# Editing a nanobody against a YhcG N-terminal domain-containing protein

The target is a YhcG N-terminal domain-containing protein from Bacillota.

Target sequence: MDEIYAIGKVICQRPEKGAAVAAAEFLQANFPDRTGFSPRNVRRMRDFYRTYENDQRLLRLAMKIGWTLNVVIMEAELTSVQRISCLQRAAAERLSKKKLLEIILNDAFAEKPIDEPDEIC

Starting nanobody, numbered sequentially along the chain: QVQLVESGGRLVQTGGSLRLSCAASGDTSSIYAMGWFRQAPGKEREFVAAIFRAGGNTYYADSVAGRFTISRDNAKNTVALQMNSLKPEDTAIYYCAAAARTPSGGTENYWGQGTQVTVSS

Here is the predicted structure of the unmutated complex.
Amino acid sequence: MDEIYAIGKVICQRPEKGAAVAAAEFLQANFPDRTGFSPRNVRRMRDFYRTYENDQRLLRLAMKIGWTLNVVIMEAELTSVQRISCLQRAAAERLSKKKLLEIILNDAFAEKPIDEPDEIC
Amino acid sequence: QVQLVESGGRLVQTGGSLRLSCAASGDTSSIYAMGWFRQAPGKEREFVAAIFRAGGNTYYADSVAGRFTISRDNAKNTVALQMNSLKPEDTAIYYCAAAARTPSGGTENYWGQGTQVTVSS
């Protein structure tokens, strides 16, 4: 997780379009024995840095769960309240990917009163 | 404010293939996820597949993984479900669903009327 955050930080410090694609090409060329450096996954690393750079408490929670769960949480289009709840529960209960997805999908497609707090965990 | 219309349900033989389509109309800009559910007679409605707007992530129920593919055409506000290797157990009414953000950050759900899929032995 520390490496992912550091890669994301380096990409965010570059102002040009295509910084993530250039970073993916660099990583693939210099670390050919490693996987996970697709342009899409490197963009996710950038997005991970952007999401948590100004909130060290939430970053510590996100660092307690694996990359796969963090990708699910970032890409489920959760509100800030929902994301905080999911991070807290995933870290506390050591959720599987399957269980986390089930929770998120049950909230997205459940019929609920509009006035209820929008907590999914 | 969102209307969903499914199409493509019909009778097919075991091992066959079928493509369902769902067209969204109305105020579609707040939709962040779309999916398919199904309900067989005398059973509860069950999740089949979902796709999120951001990143285009897809998720499948275990019973259909590897056989069904959900896809989205954002230009046409349509979602499709490609169903391959159909089994009699796949016989159900298939419902298109959408999850949309409310102004308060909550979720509102929309459902289609359903399309019948029947898989004969």

All structures and binding effects described here are computed predictions, not laboratory measurements.

## Round 1: Y32M + F52D

In the starting design, our first parent, Y32 in CDR1 rests against target E77 and A108, and F52 in CDR2 against target A76 and L105. Given Y32M + F52D, the variant is expected to fall far short of the parent in binding. It cannot be placed reliably. Burying a charge beside nonpolar residues may be costly, but either edit could be responsible.

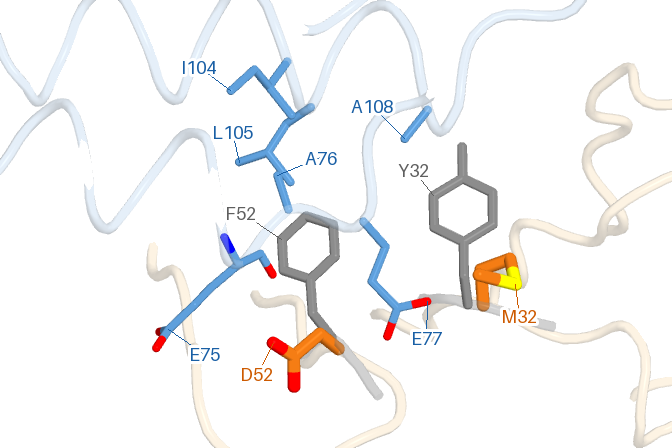
Y32M + F52D laid onto the parent's pose near target A76, E77, L105 and A108, with old side chains gray, new ones orange and target residues blue. Dashes in these pictures mark polar contacts in a single prediction; the discussion ignores those that don't recur across predictions.

## Round 2: F52R + N57Q + N109Y

Besides F52, this round replaces CDR2's N57, which hydrogen-bonds to target R40 and E75, and CDR3's N109, which touches target F109 and bonds to the neighboring backbone. Together the edits sharply decrease predicted affinity, leaving no dependable pose. Position 52 again receives a charge, though its effect is not isolated.

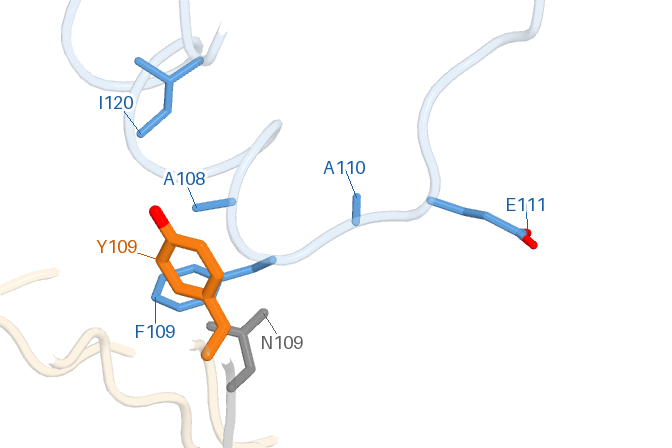
N109Y near target A108, F109 and A110.

## Round 3: R101I

R101 in CDR3 lies against target T79 and hydrogen-bonds to Q82 and the E77 backbone. With R101I, modelled binding appears greatly diminished, and the pose becomes uncertain. Isoleucine's side chain cannot form those bonds, which probably anchor the loop.

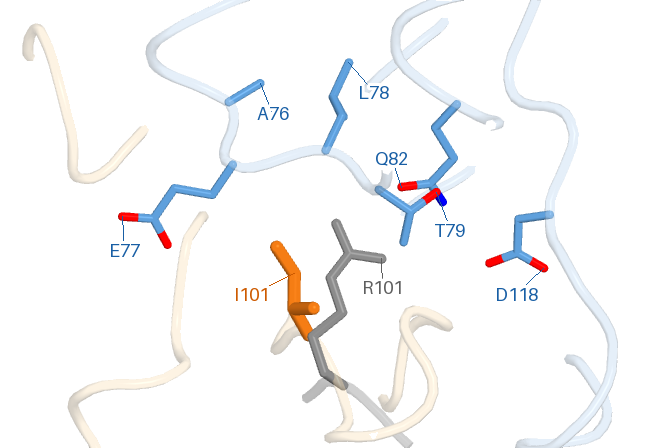
R101I near target E77, T79 and Q82.

## Round 4: G35W

G35 in CDR1 only grazes target F109. G35W is predicted to be highly unfavorable for binding, and no trustworthy complex emerges. Tryptophan may crowd the space that F109 occupies, or disturb the nanobody's own fold.

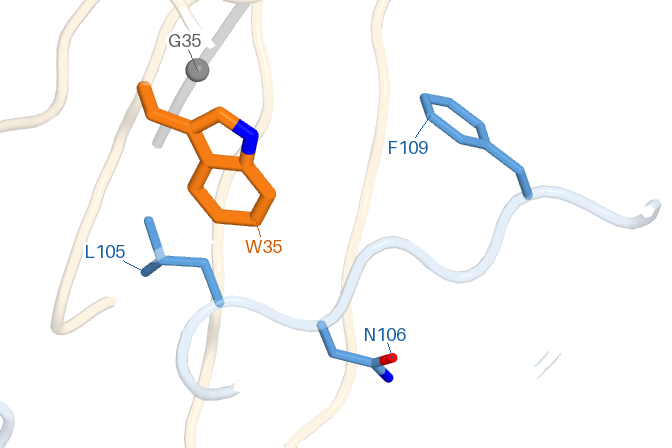
G35W near target L105, N106 and F109.

## Round 5: A54R + T107I

A54 in CDR2 touches target E77 and bonds to it through its own backbone, while T107 in CDR3 touches target A108. Given A54R + T107I, the variant is expected to surpass the parent in binding, and it becomes the new parent.

R54 keeps the E77 contacts, lies along target E75, forms a salt bridge with D47 and hydrogen-bonds to the M74 backbone. I107 covers target D107 as well as A108. A positive charge suits an acidic patch and isoleucine offers more nonpolar surface, so either may help.

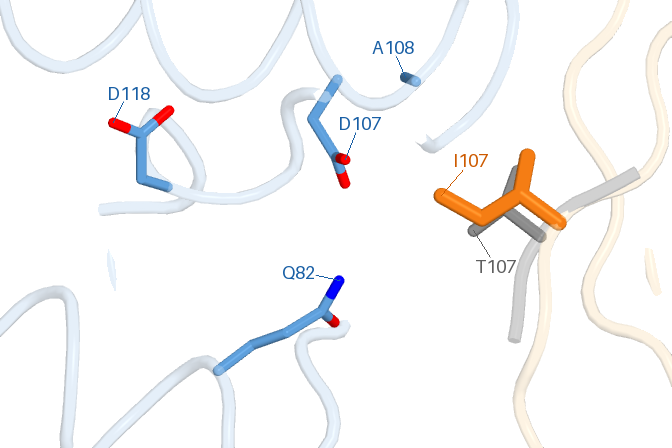
T107I near target D107 and A108.

## Round 6: G106E

G106 in CDR3 has no lasting contact with the target. G106E increases predicted affinity and is carried forward. The glutamate makes no lasting contact either, although binder N57 gains a hydrogen bond to target K97. The contacts offer no direct explanation.

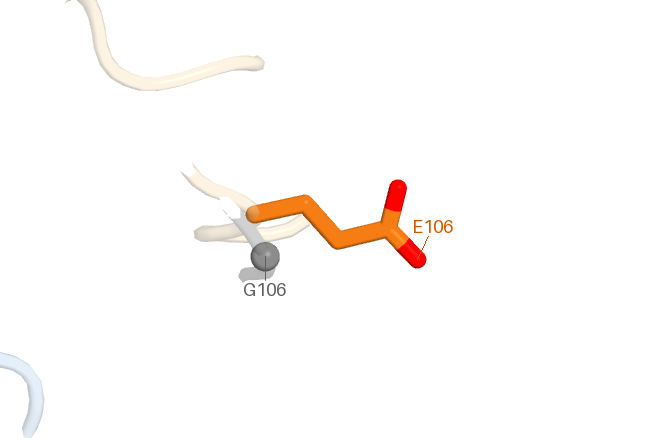
G106E, with no target residue close enough to draw.

## Round 7: F52L

In the current parent, F52 touches target A76, L101, I104 and L105. With F52L, modelled binding appears enhanced, so the edit stays. Leucine retains A76 and L105, while binder N57 now meets target L101. A smaller hydrophobic side chain may let CDR2 settle more comfortably.

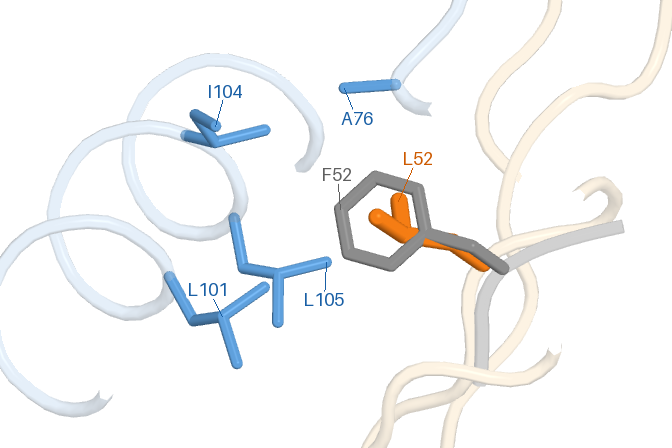
F52L near target A76, L101, I104 and L105.

## Round 8: Y32Q + T58A

Y32 still rests against target E77 and A108, and T58 in CDR2 brushes target L101. Y32Q + T58A is predicted to be unfavorable for binding. Q32 only skims target A76 and E77, while A58 remains marginal. Binder Y59 also loses contact with target L105. Losing the tyrosine ring's packing is a plausible cause.

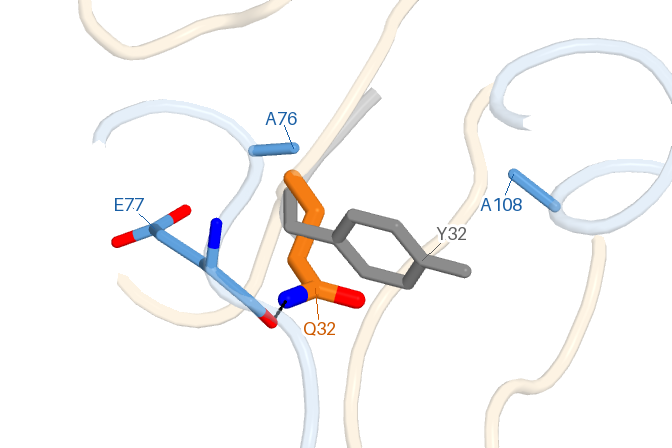
Y32Q near target A76, E77 and A108.

## Round 9: Y32Q

Now Y32 alone is replaced, with the same target neighbors, E77 and A108. Given Y32Q, the variant is expected to fall short of the parent in binding. Glutamine again makes only glancing contact, and binder W111 loses a hydrogen bond to target E111. In this parent, glutamine apparently cannot make up for the ring.

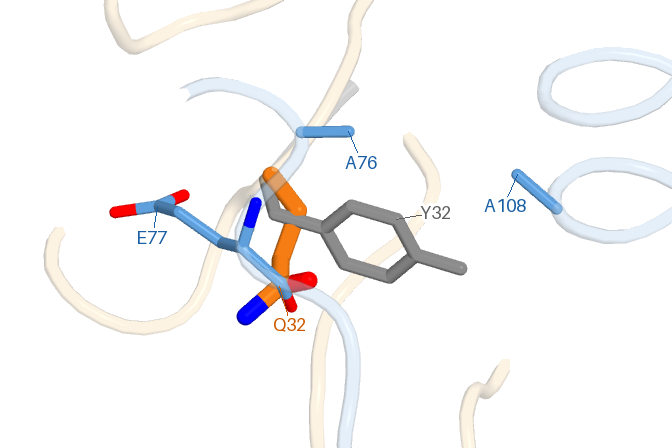
Y32Q beside target A76, E77 and A108.

## Round 10: Y32Q + N57F + T58A

The round 8 edits are joined by a change at N57, which hydrogen-bonds to target K97 and touches L101. The combination increases predicted affinity, and all three edits enter the parent.

F57 nestles against target V71, V72, K97 and L101. Q32 now hydrogen-bonds to the target's A76 backbone, and binder G55 makes a backbone-to-backbone bond with target E75. Only N57F separates this variant from round 8, so it accounts for the turnaround, probably by filling a largely nonpolar patch.

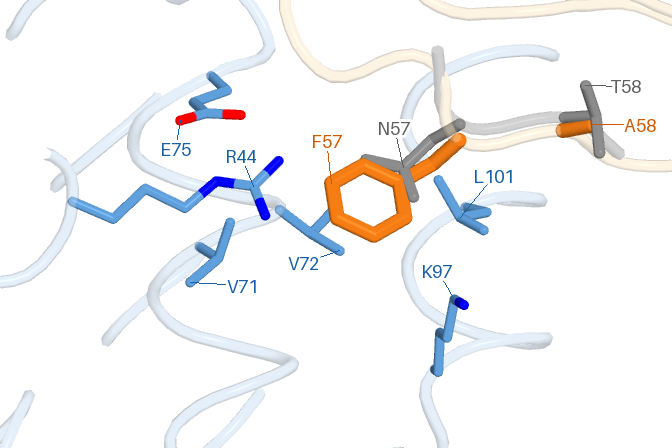
N57F + T58A near target V71, V72, K97 and L101.

## Round 11: Q32F + F57N + Y59H

Q32 and F57 hold the contacts just described. Y59 in CDR2 lies along target K98, L101, E102 and L105, hydrogen-bonding to E102. With Q32F + F57N + Y59H, modelled binding appears diminished.

F32 reaches target E77 and A108, but N57 gives up V71 and V72, H59 touches only E102, and the binder's G55 bond disappears. Reduced CDR2 packing likely outweighs any gain from a ring at 32.

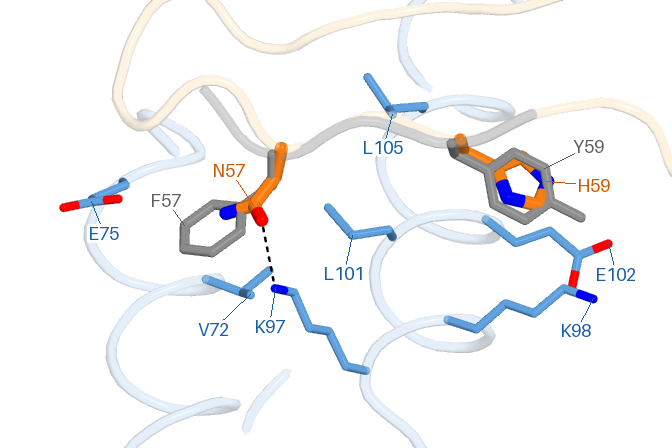
F57N + Y59H near target V72, K97, L101, E102 and L105.

## Round 12: N109W

Binder N109 sits against target F109. N109W is predicted to be strongly unfavorable for binding, with no reliable placement of the nanobody. There may be too little room for a large ring, which would also fit N109Y in round 2.

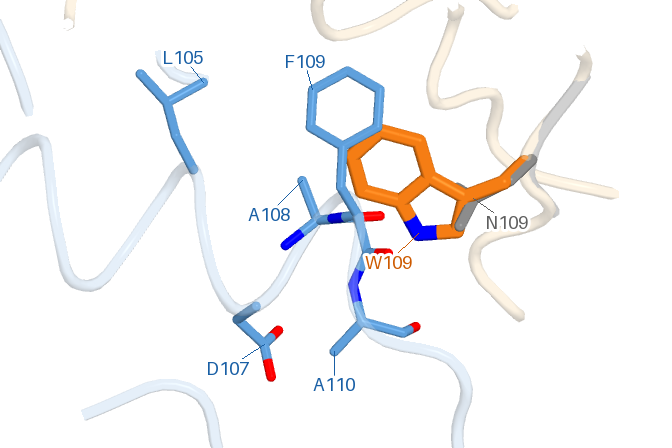
N109W laid onto the parent's pose near target A108, F109 and A110.

## Round 13: G35P + R101S + I107F

G35 grazes target F109, R101 bonds to target E77 and Q82, and I107 touches target A108. Given G35P + R101S + I107F, the variant is expected to bind far less well than the parent. Its pose is unresolved. Rounds 3 and 4 cast suspicion on replacing R101 and G35, but the effects cannot be separated here.

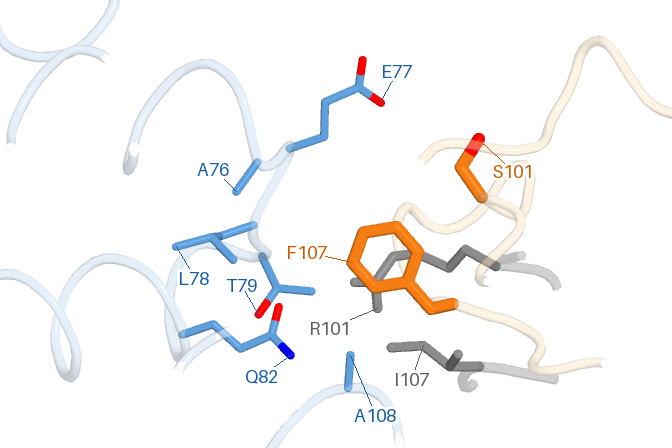
R101S + I107F near target E77, Q82 and A108.

## Round 14: Q32S + G105R

Q32 bonds to the target's A76 backbone, and G105 in CDR3 brushes target T79. Together these edits greatly decrease predicted affinity. S32 touches target E77 but lacks the A76 bond, and R105 merely skims target D118. The binder also loses G55's backbone bond and Y59's contact with target L101. Serine may be too short, or losing glycine may strain CDR3.

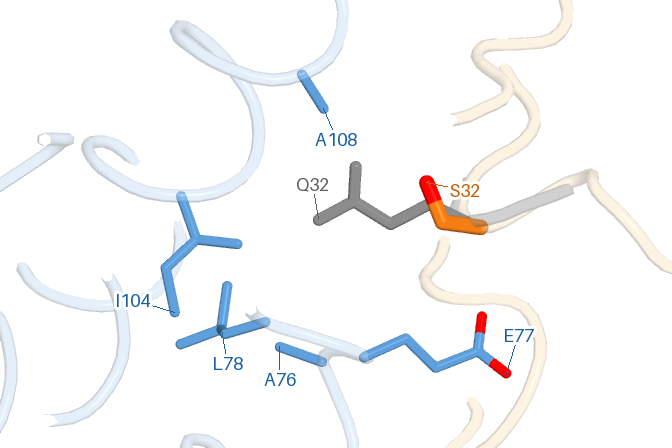
Q32S near target A76, E77 and A108.

## Round 15: S29T + A58T

S29 in CDR1 has no persistent target contact, and A58 hardly reaches target L101. With S29T + A58T, modelled binding appears essentially unaffected, so the parent stays. T29 remains clear of the target and T58 still only brushes it, suggesting that both positions tolerate small changes.

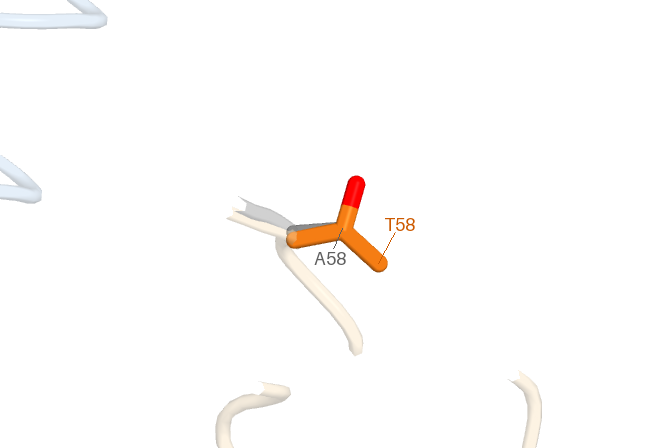
A58T, with no target residue near enough to show.

## Round 16: R54K

R54 pairs with target D47, bonds to the M74 backbone and lies along E75 and E77. R54K is predicted to be roughly neutral for binding, and the parent is retained. Lysine keeps the E75 and E77 contacts but loses the salt bridge and the M74 bond. Those bonds therefore seem dispensable, at least while a long, positive side chain remains.

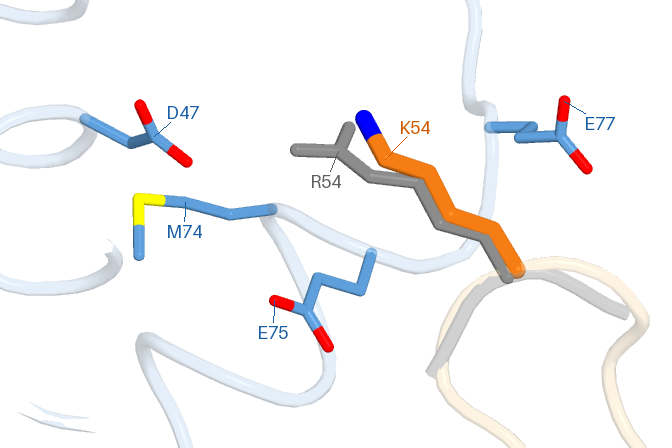
R54K near target D47, M74, E75 and E77.

## The resulting design

The best design comes from round 10 and carries Y32Q + F52L + A54R + N57F + T58A + G106E + T107I. It is predicted to bind far better than the start, with a confidently modelled interface.

Final sequence: QVQLVESGGRLVQTGGSLRLSCAASGDTSSIQAMGWFRQAPGKEREFVAAILRRGGFAYYADSVAGRFTISRDNAKNTVALQMNSLKPEDTAIYYCAAAARTPSGEIENYWGQGTQVTVSS

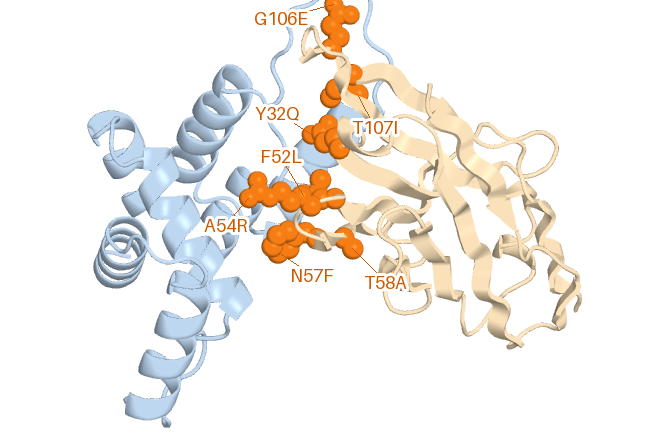
The whole final complex, with the target pale blue, the binder pale orange and side chains that differ from the start as orange spheres.

## What the target wants from a binder

The predictions favor a CDR2 that covers the target's nonpolar surface: leucine at binder position 52 against A76 and L105, phenylalanine at 57 against V71, V72 and L101, and tyrosine at 59 along the helix from K98 to L105. Target F109 is surrounded by binder A33, F37, A97, A99 and N109, and here the predictions favor keeping glycine at 35 and a modest side chain at 109.

Among polar contacts, they favor R101 bonding to target E77 and Q82, and arginine or lysine at 54 beside target E75 and E77. Binder R53 and D62 add modelled salt bridges to target E77 and K98, respectively, though neither was varied. Glutamine at 32 is favored only in the variant that adds F57. Glutamate at 106 helps for unclear reasons, and isoleucine at 107 was never assessed alone.

The predictions argue against replacing R101 and against bulky rings at 35 or 109. Charge at 52 also looks risky, although it was only tried alongside other edits.